A nanobody against a bacterial VRR-NUC domain-containing protein

A phenylalanine on a helix near the target's C-terminus offered a broad, nonpolar ring for a binder to cover. Around it lay other hydrophobic side chains, a strand with backbone available for hydrogen bonding, and the chain's tail. The target is a bacterial VRR-NUC domain-containing protein, possibly one domain of a longer chain. All structures and binding effects described here were predicted, and none was measured.

Target sequence: MSNGVVEGFNPAKKPKKREFKIEDYLKEQVEKIGGKCYKFVSPGYDGMPDRIVVFSGCVIFVETKRPGKKPRALQKIRLEELQMQGVITAVVSTKKEADFIVDFLSTRYWRT

Starting nanobody: EVQLVESGGGLVQAGGSLRLSCVASGIIIRYHVIAWYRQPPGNERDWVATIRGDRTDYADSVKGRFTVSRDNAKNTLYLQMNSLEPEDTATYYCWDLNYQIWGQGTLVTVSS

Computed backbone of the complex, before any changes:
């Protein structure tokens, strides 16, 4: 197991090691396969997922959370409402979870 | 409290068949993207198959041999595995994409 220093990393501006920018990671990984990851805002309708991921005709509404956090009650209700309409949703809080979403997009049948 | 529980694993001779089950609670699997993964001894988890609604997709290594089906009344996903090969030996997991929940796994051993 190796732990190399990333090129371009600035130790003097050390990021807080406990904080994880999952939304940035998700966006980066989705863009690598040619998809888009947009911030989703629904004025006047609280609890909606905060990201829309799109790739090749597939749309996933994503609720991003810090590691160890769960969707709030209203957010869970919104996820269930979307699911019942046949919309794919996901809750993503770790890099590994994001990687599984991207793998689903890159290998799935959403292509016609 | 979303839970997935796999069962049906065991020892089988090459060329044989097994049917795995994944019983879900806390979600309605008909509305979710559910996948089977497998982890061969000493290796990483590999994608096997995915179901969403009436659509199914399979990894190339299992096409024509494995079939996913769902019983909505029992909230249960099945993986029918035919023409098993020693290379199919692995712990098999079901995974819910929407909440990123894994089952505990069920071991399949295929002897030559």
């Amino acid at each position: 197991m190796s732990n190399g220093v990333v090129e371009g990393f600035n130790p003097a501006k050390k990021p807080k090691k406990r904080e994880f920018k999952i939304e940035d990671y998700l966006k980066e990984q989705v863009e690598k396969i040619g998809g888009k990851c947009y911030k989703f805002v629904s004025p006047g309708y609280d609890g909606m997922p905060d990201r829309i991921v799109v790739f090749s005709g597939c749309v996933i509404f994503v609720e991003t959370k810090r590691p160890g956090k769960k969707p709030r009650a209203l957010q869970k209700i919104r996820l269930e409402e979307l699911q019942m309409q046949g919309v794919i949703t996901a809750v993503v809080s770790t890099k590994k979870e994001a990687d599984f979403i991207v793998d689903f997009l890159s290998t799935r049948y959403w292509r016609t | 409290e979303v839970q997935l529980v796999e069962s049906g694993g065991g020892l089988v001779q090459a060329g044989g068949s097994l049917r795995l089950s994944c019983v879900a609670s806390g979600i309605i699997i008909r509305y979710h993207v559910i996948a089977w993964y497998r982890q061969p001894p000493g290796n990483e988890r590999d994608w096997v198959a995915t179901i969403r609604g009436d659509r199914t997709d399979y990894a190339d290594s299992v096409k024509g041999r494995f079939t996913v089906s769902r019983d909505n009344a029992k909230n249960t996903l099945y993986l029918q595995m035919n023409s098993l090969e020693p290379e199919d030996t692995a712990t098999y997991y079901c995974w819910d994409l929407n909440y990123q929940i894994w089952g505990q796994g069920t071991l399949v051993t295929v002897s030559s």

Residues are numbered sequentially along each chain, without an antibody numbering scheme. That phenylalanine, target F104, was initially covered by binder V33, T50 and L97. Binder Y37, W95 and W102 lay against target F100, N98 in CDR3 hydrogen-bonded to the strand at target T89 and V91, and Y31 and H32 in CDR1 met target Q83. Each variant was built on, and compared with, the best design up to that point, called the working design.

Variant 1. T to I at position 50 (CDR2) and Y to R at position 99 (CDR3) gave a predicted loss. I50 kept target F104 and added Y109, but R99 found no steady partner where tyrosine had rested on target V91. Binder Y37 also left target F100, and binder Q100 lost its hydrogen bond to the target E97 backbone.

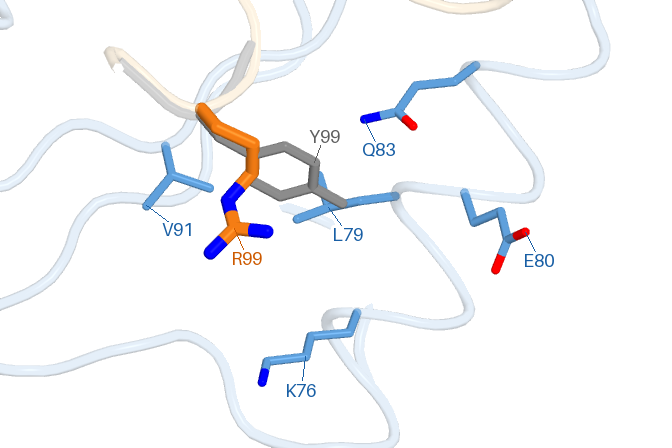
Y to R at position 99 near target E80, Q83 and V91, with the old side chain gray, the new one orange and target residues blue. Only one of the repeated predictions is pictured each time, with dashes for its possible hydrogen bonds; the text counts only contacts that most of the models share.

Variant 2. With R to H at position 55 (CDR2) and L to F at position 97 (CDR3), the design ranked better. R55 had only grazed target Y109, and H55 made no lasting contact. F97 kept leucine's partners, target A90, I101 and F104, and reached I60 and I88 as the pose shifted. The larger ring probably filled this hydrophobic pocket more fully. Both edits entered the working design.

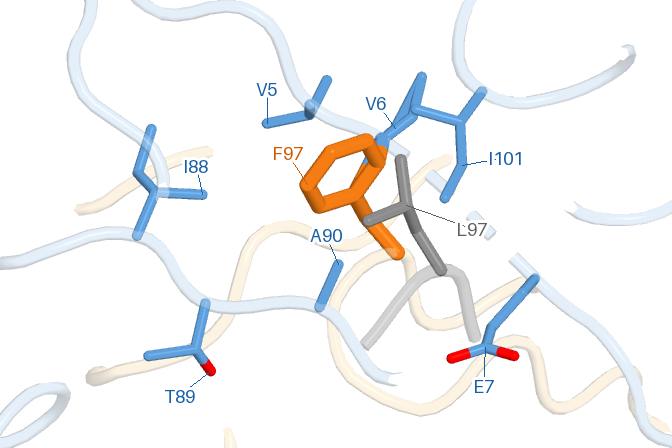
L to F at position 97, with target I88, A90 and I101.

Variant 3. D to G at position 57 (CDR2) together with F to W at position 97 produced a large predicted loss. No reliable pose emerged. D57 had scarcely met the target's tail, whereas F97 had been closely surrounded, so the indole may have been too bulky. Glycine could also have loosened CDR2.

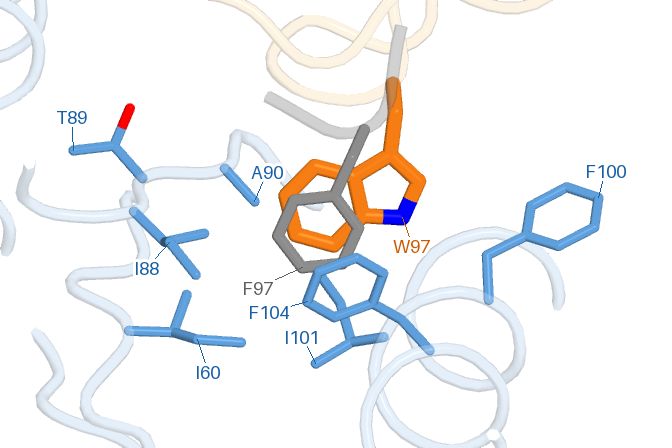
F to W at position 97, among target I60, I88, I101 and F104.

Variant 4. F to H at position 97 and I to L at position 101, both in CDR3, ranked far worse. The nanobody could not be placed with confidence. Binder I101 had made no steady contact, which points toward position 97, where a polar imidazole would be poorly satisfied among hydrophobic neighbors.

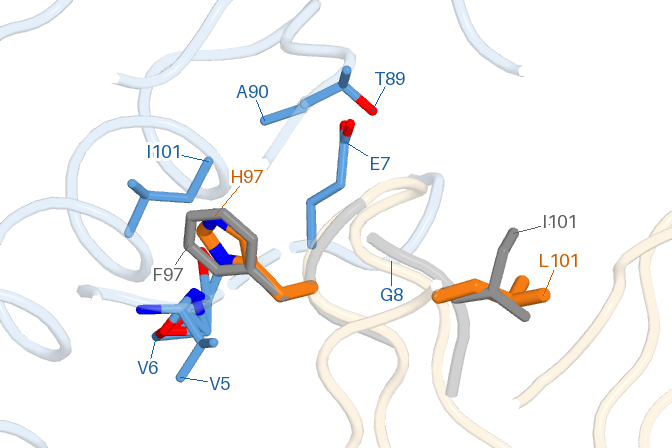
F to H at position 97 and I to L at position 101, laid onto the earlier design's pose, with target T89, A90 and I101.

Variant 5. R to H at position 52 (CDR2) and W to H at position 95 (CDR3) left the ranking about level. H52 touched target I88 as arginine had, while H95 met F100 in place of F104. In the shifted pose, binder F97 traded target A90 for F100. These exchanges may have balanced out, and neither edit was kept.

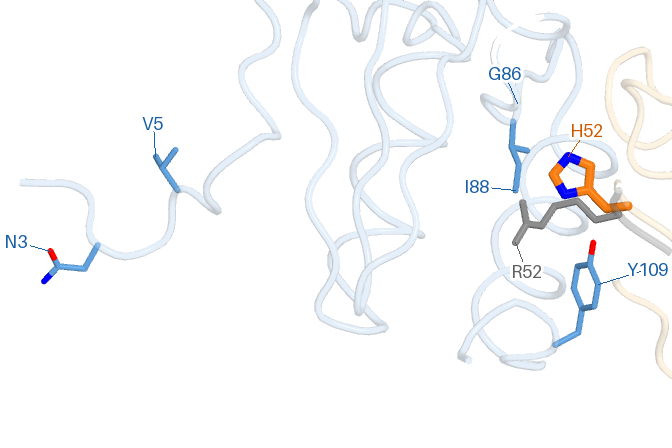
R to H at position 52, near target G86, I88 and Y109.

Variant 6. After H to N at position 32 (CDR1) and F to Y at position 97, the design was expected to be a much weaker binder. Its pose was uncertain. H32 had packed against and hydrogen-bonded to target Q83, which the smaller asparagine might not reach. Tyrosine would also bring a hydroxyl into the nonpolar pocket.

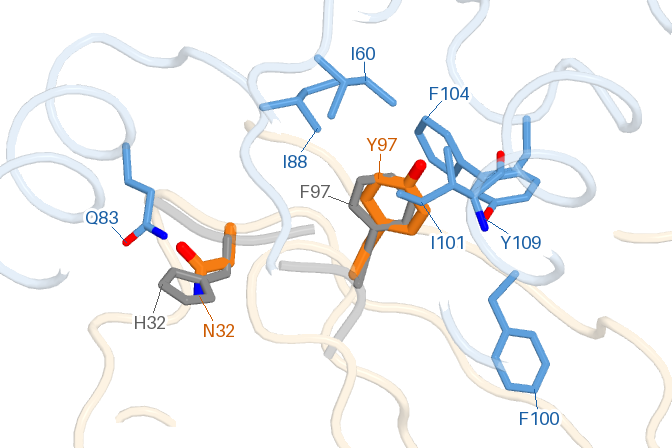
F to Y at position 97 and H to N at position 32, with target Q83, I88, I101 and F104.

Variant 7. Combining H to Y at position 32 with Y to R at position 99 brought a large predicted loss. Without a dependable pose, the cause remained unclear. The edits replaced the binder's partners for target Q83 and V91, and arginine at 99 had now appeared in two unfavorable pairs.

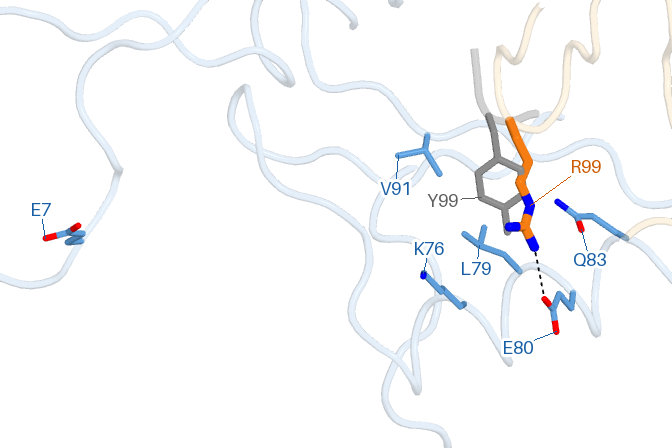
Y to R at position 99, near target L79, E80, Q83 and V91.

Variant 8. F back to L at position 97, with Q to N at position 100 (CDR3), ranked worse. The pose moved, and L97 held target I101 and F104 but missed I60, I88 and A90. Binder N100 stayed against target E97, left I101 and gained a hydrogen bond to the V91 backbone, apparently too little to offset the emptier pocket.

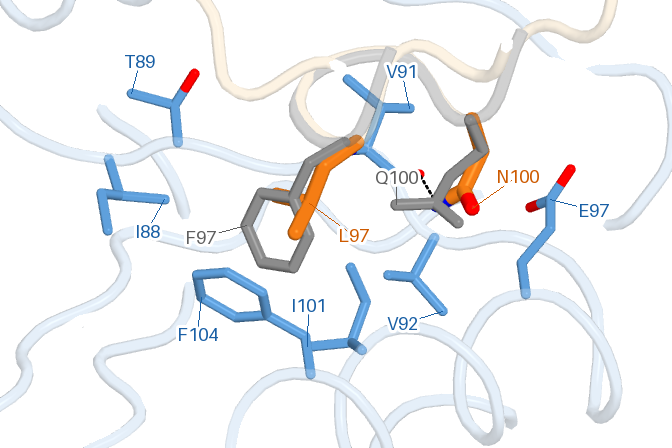
F to L at position 97 and Q to N at position 100, with target V91, E97, I101 and F104.

Variant 9. V to P at position 33 (CDR1) and F to L at position 97 were expected to make a weaker binder. P33 touched target F104 where valine had touched I88, and L97 again reached only I101 and F104. Binder N98 swapped its hydrogen bond to the target T89 backbone for one to Q83.

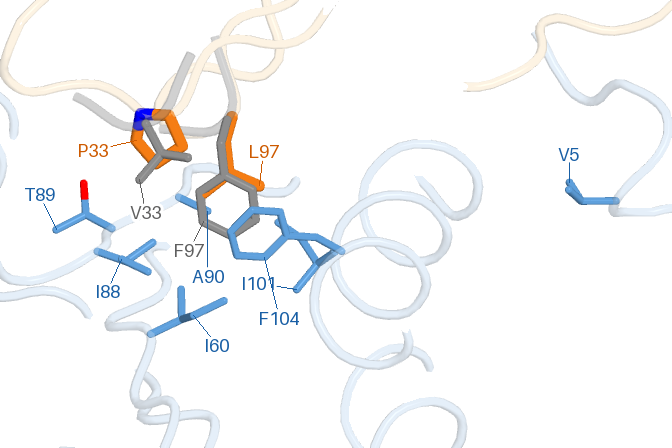
F to L at position 97 and V to P at position 33, with target I88, A90, I101 and F104.

Variant 10. I to M at position 34 (CDR1), alongside F to L at position 97, gave a predicted loss. Neither residue at 34 steadily touched the target. L97 showed the same reduced packing, and binder W95 left target F104 as the pose shifted. Three losses with different companion edits suggested that leucine underfilled the pocket.

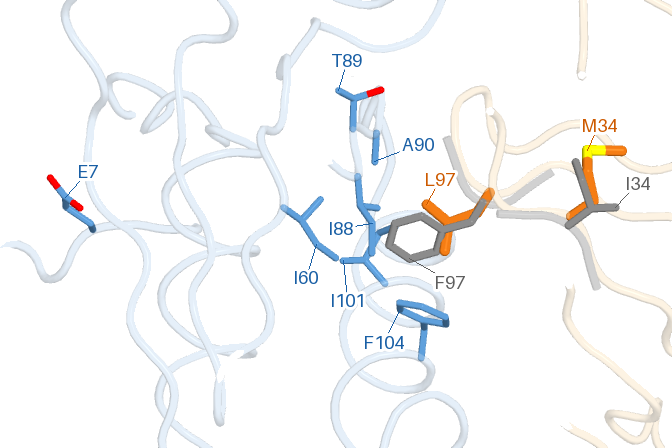
F to L at position 97 and I to M at position 34, with target I60, I88, I101 and F104.

Variant 11. The pairing of R to Q at position 52 and W to L at position 95 ranked worse. Q52 retained target I88, and L95 met F100 instead of F104 in a shifted pose. Variant 5 had rearranged similarly without a loss, so the contacts did not explain the difference.

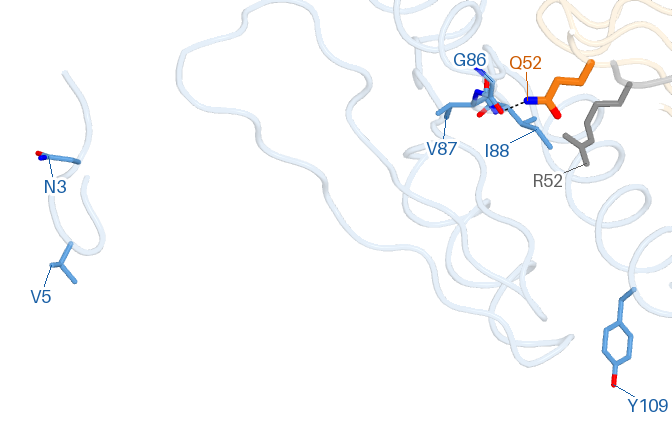
R to Q at position 52, near target G86, V87 and I88.

Variant 12. V to L at position 33 and N to M at position 98 (CDR3) yielded a predicted gain. L33 lay on target F104 rather than I88. M98 gave up asparagine's hydrogen bonds to target T89 but packed along L79, E80, Q83 and T89, while the backbone-to-backbone bond with V91 survived. Binder H32 moved from target Q83 to E80. Broader nonpolar coverage plausibly outweighed the lost bonds, and both edits were carried forward.

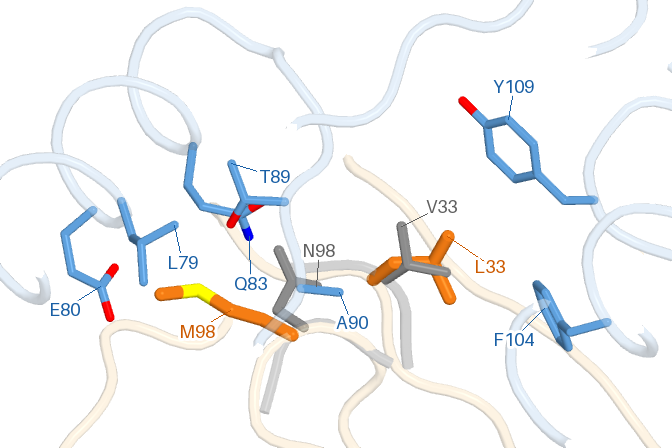
N to M at position 98 and V to L at position 33, with target L79, E80, Q83, T89 and F104.

Variant 13. F to V at position 97 plus Y to K at position 99 ranked far worse. No convincing pose was found. Valine, shorter even than leucine, probably left much of the pocket empty. Lysine also replaced a tyrosine that had packed on target V91 and, by then, hydrogen-bonded to E80.

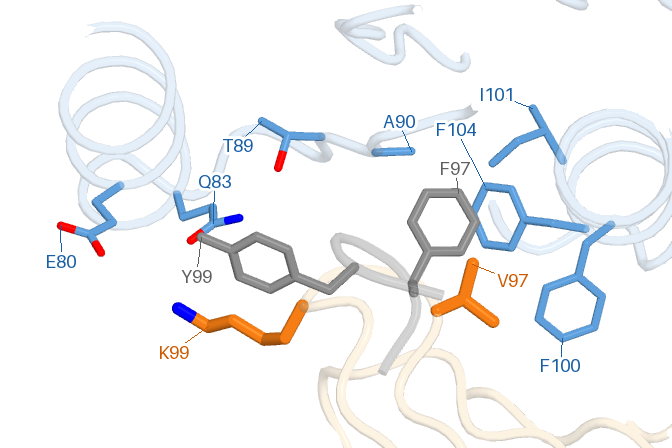
F to V at position 97 and Y to K at position 99, with target E80, A90, I101 and F104.

Variant 14. With D to Y at position 57 and Y to Q at position 99, the design was expected to be a stronger binder. Aspartate had only brushed the target's tail, but Y57 packed against Y109, W110 and R111 and hydrogen-bonded to the W110 backbone. Binder F97 also reached target L105. Because Q99 lost tyrosine's contacts with target E80 and V91 and made no steady new ones, position 57 was the likelier source of the gain. Both edits joined the working design.

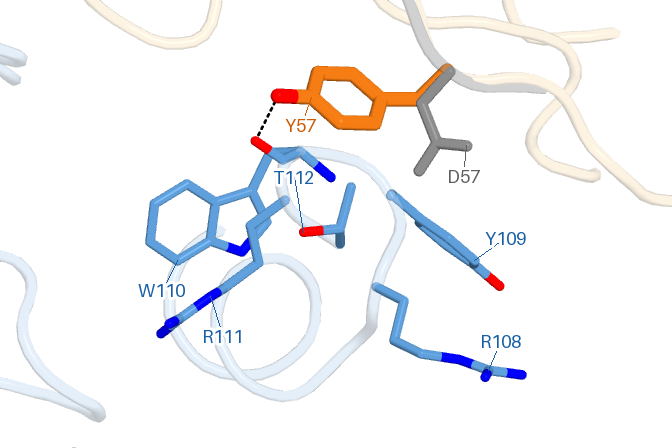
D to Y at position 57, with target Y109, W110 and R111.

Variant 15. G to E at position 26 (CDR1) and Y to R at position 57 led to a large predicted loss. Position 26 stayed out of steady contact. R57 hydrogen-bonded to the backbone of target R108 and R111 and packed on Y109 and R111, but lost W110. Positive charge beside those arginines may have added to the cost of removing the ring.

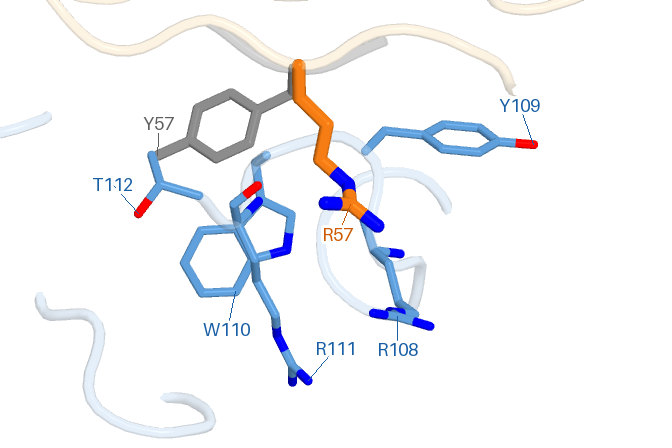
Y to R at position 57, with target R108, Y109, W110 and R111.

Variant 16. T to I at position 50 with Y to S at position 57 ranked far worse. I50 touched target F104 but lacked the hydrogen bond that threonine now made to the Y109 backbone. S57 bonded to target T112 and gave up all of tyrosine's packing, while binder W95 left target I101 and F104. A small polar residue seemed unable to hold the tail.

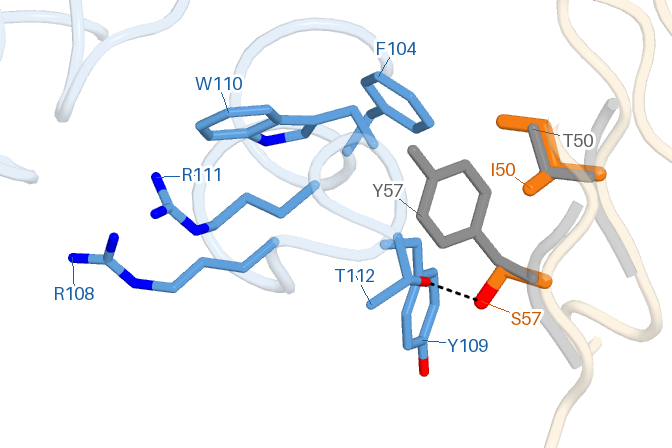
Y to S at position 57 and T to I at position 50, with target F104, Y109, W110 and T112.

Variant 17. Y to F at position 57 and F to Y at position 97 were expected to make a much weaker binder. The pose was unresolved. One hydroxyl was removed from the residue that had hydrogen-bonded to target W110, and another was added at the hydrophobic pocket. Either could have hurt, though Y97 had also accompanied the large loss in variant 6.

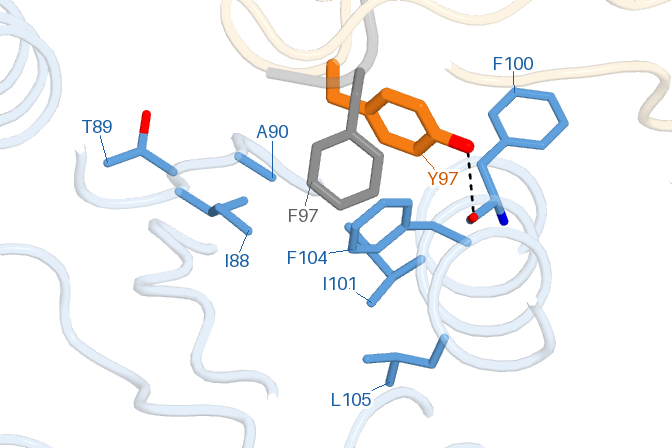
F to Y at position 97, among target I88, A90, I101, F104 and L105.

Variant 18. Y to R at position 31 (CDR1) and R to G at position 52 gave a large predicted loss. No trustworthy pose remained. Y31 had covered target Q83 and M84, and R52 had packed on I88 and hydrogen-bonded to the W110 backbone. Glycine left no side chain for that role, but the two effects could not be separated.

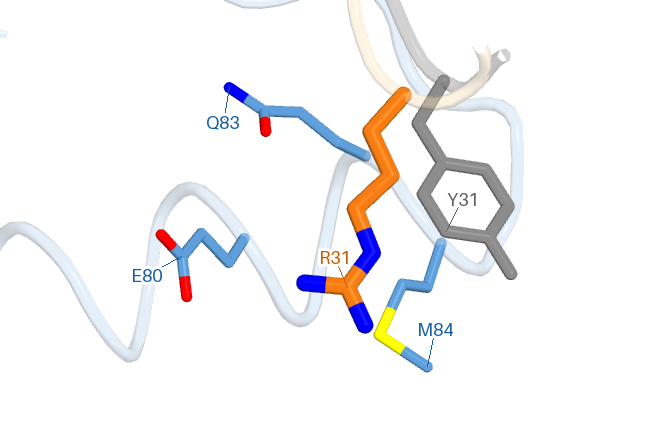
Y to R at position 31, laid onto the earlier design's pose, with target E80, Q83 and M84.

The best design overall was variant 14, carrying L33, H55, Y57, F97, M98 and Q99. It ranked far better than the start, and its interface was predicted with confidence.

Final nanobody: EVQLVESGGGLVQAGGSLRLSCVASGIIIRYHLIAWYRQPPGNERDWVATIRGDHTYYADSVKGRFTVSRDNAKNTLYLQMNSLEPEDTATYYCWDFMQQIWGQGTLVTVSS

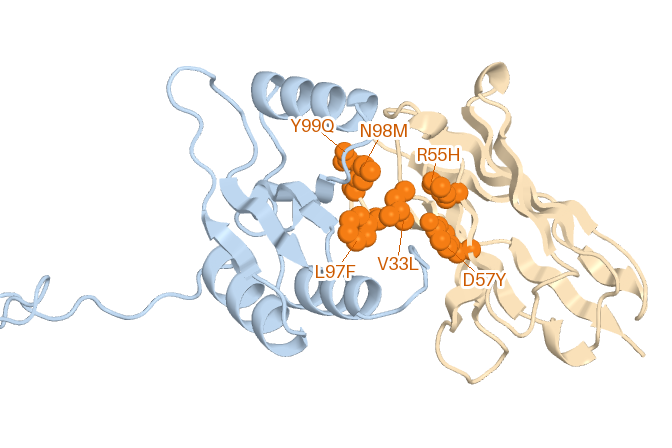
The whole final complex, with the target pale blue, the binder pale orange and side chains that differ from the start as orange spheres.

The predictions favored a hydrophobic center with polar contacts at its edges, although paired edits made each residue's share an inference. Binder position 97 was best served by phenylalanine, set among target I88, A90, I101, F104 and L105. Around it, binder L33 and W95 covered target F104, and Y37, W95 and W102 covered F100. Position 98 suited a long nonpolar side chain, with its backbone bonded to target V91. At the target's tail, the predictions favored tyrosine at binder position 57, supported by backbone-directed hydrogen bonds from T50 and R52. At the other edge, they favored keeping binder Y31 and H32 against target Q83. The choices to avoid were smaller, larger or more polar residues at binder position 97, arginine or serine at 57 and, more tentatively, isoleucine at 50 and positive charge at 99.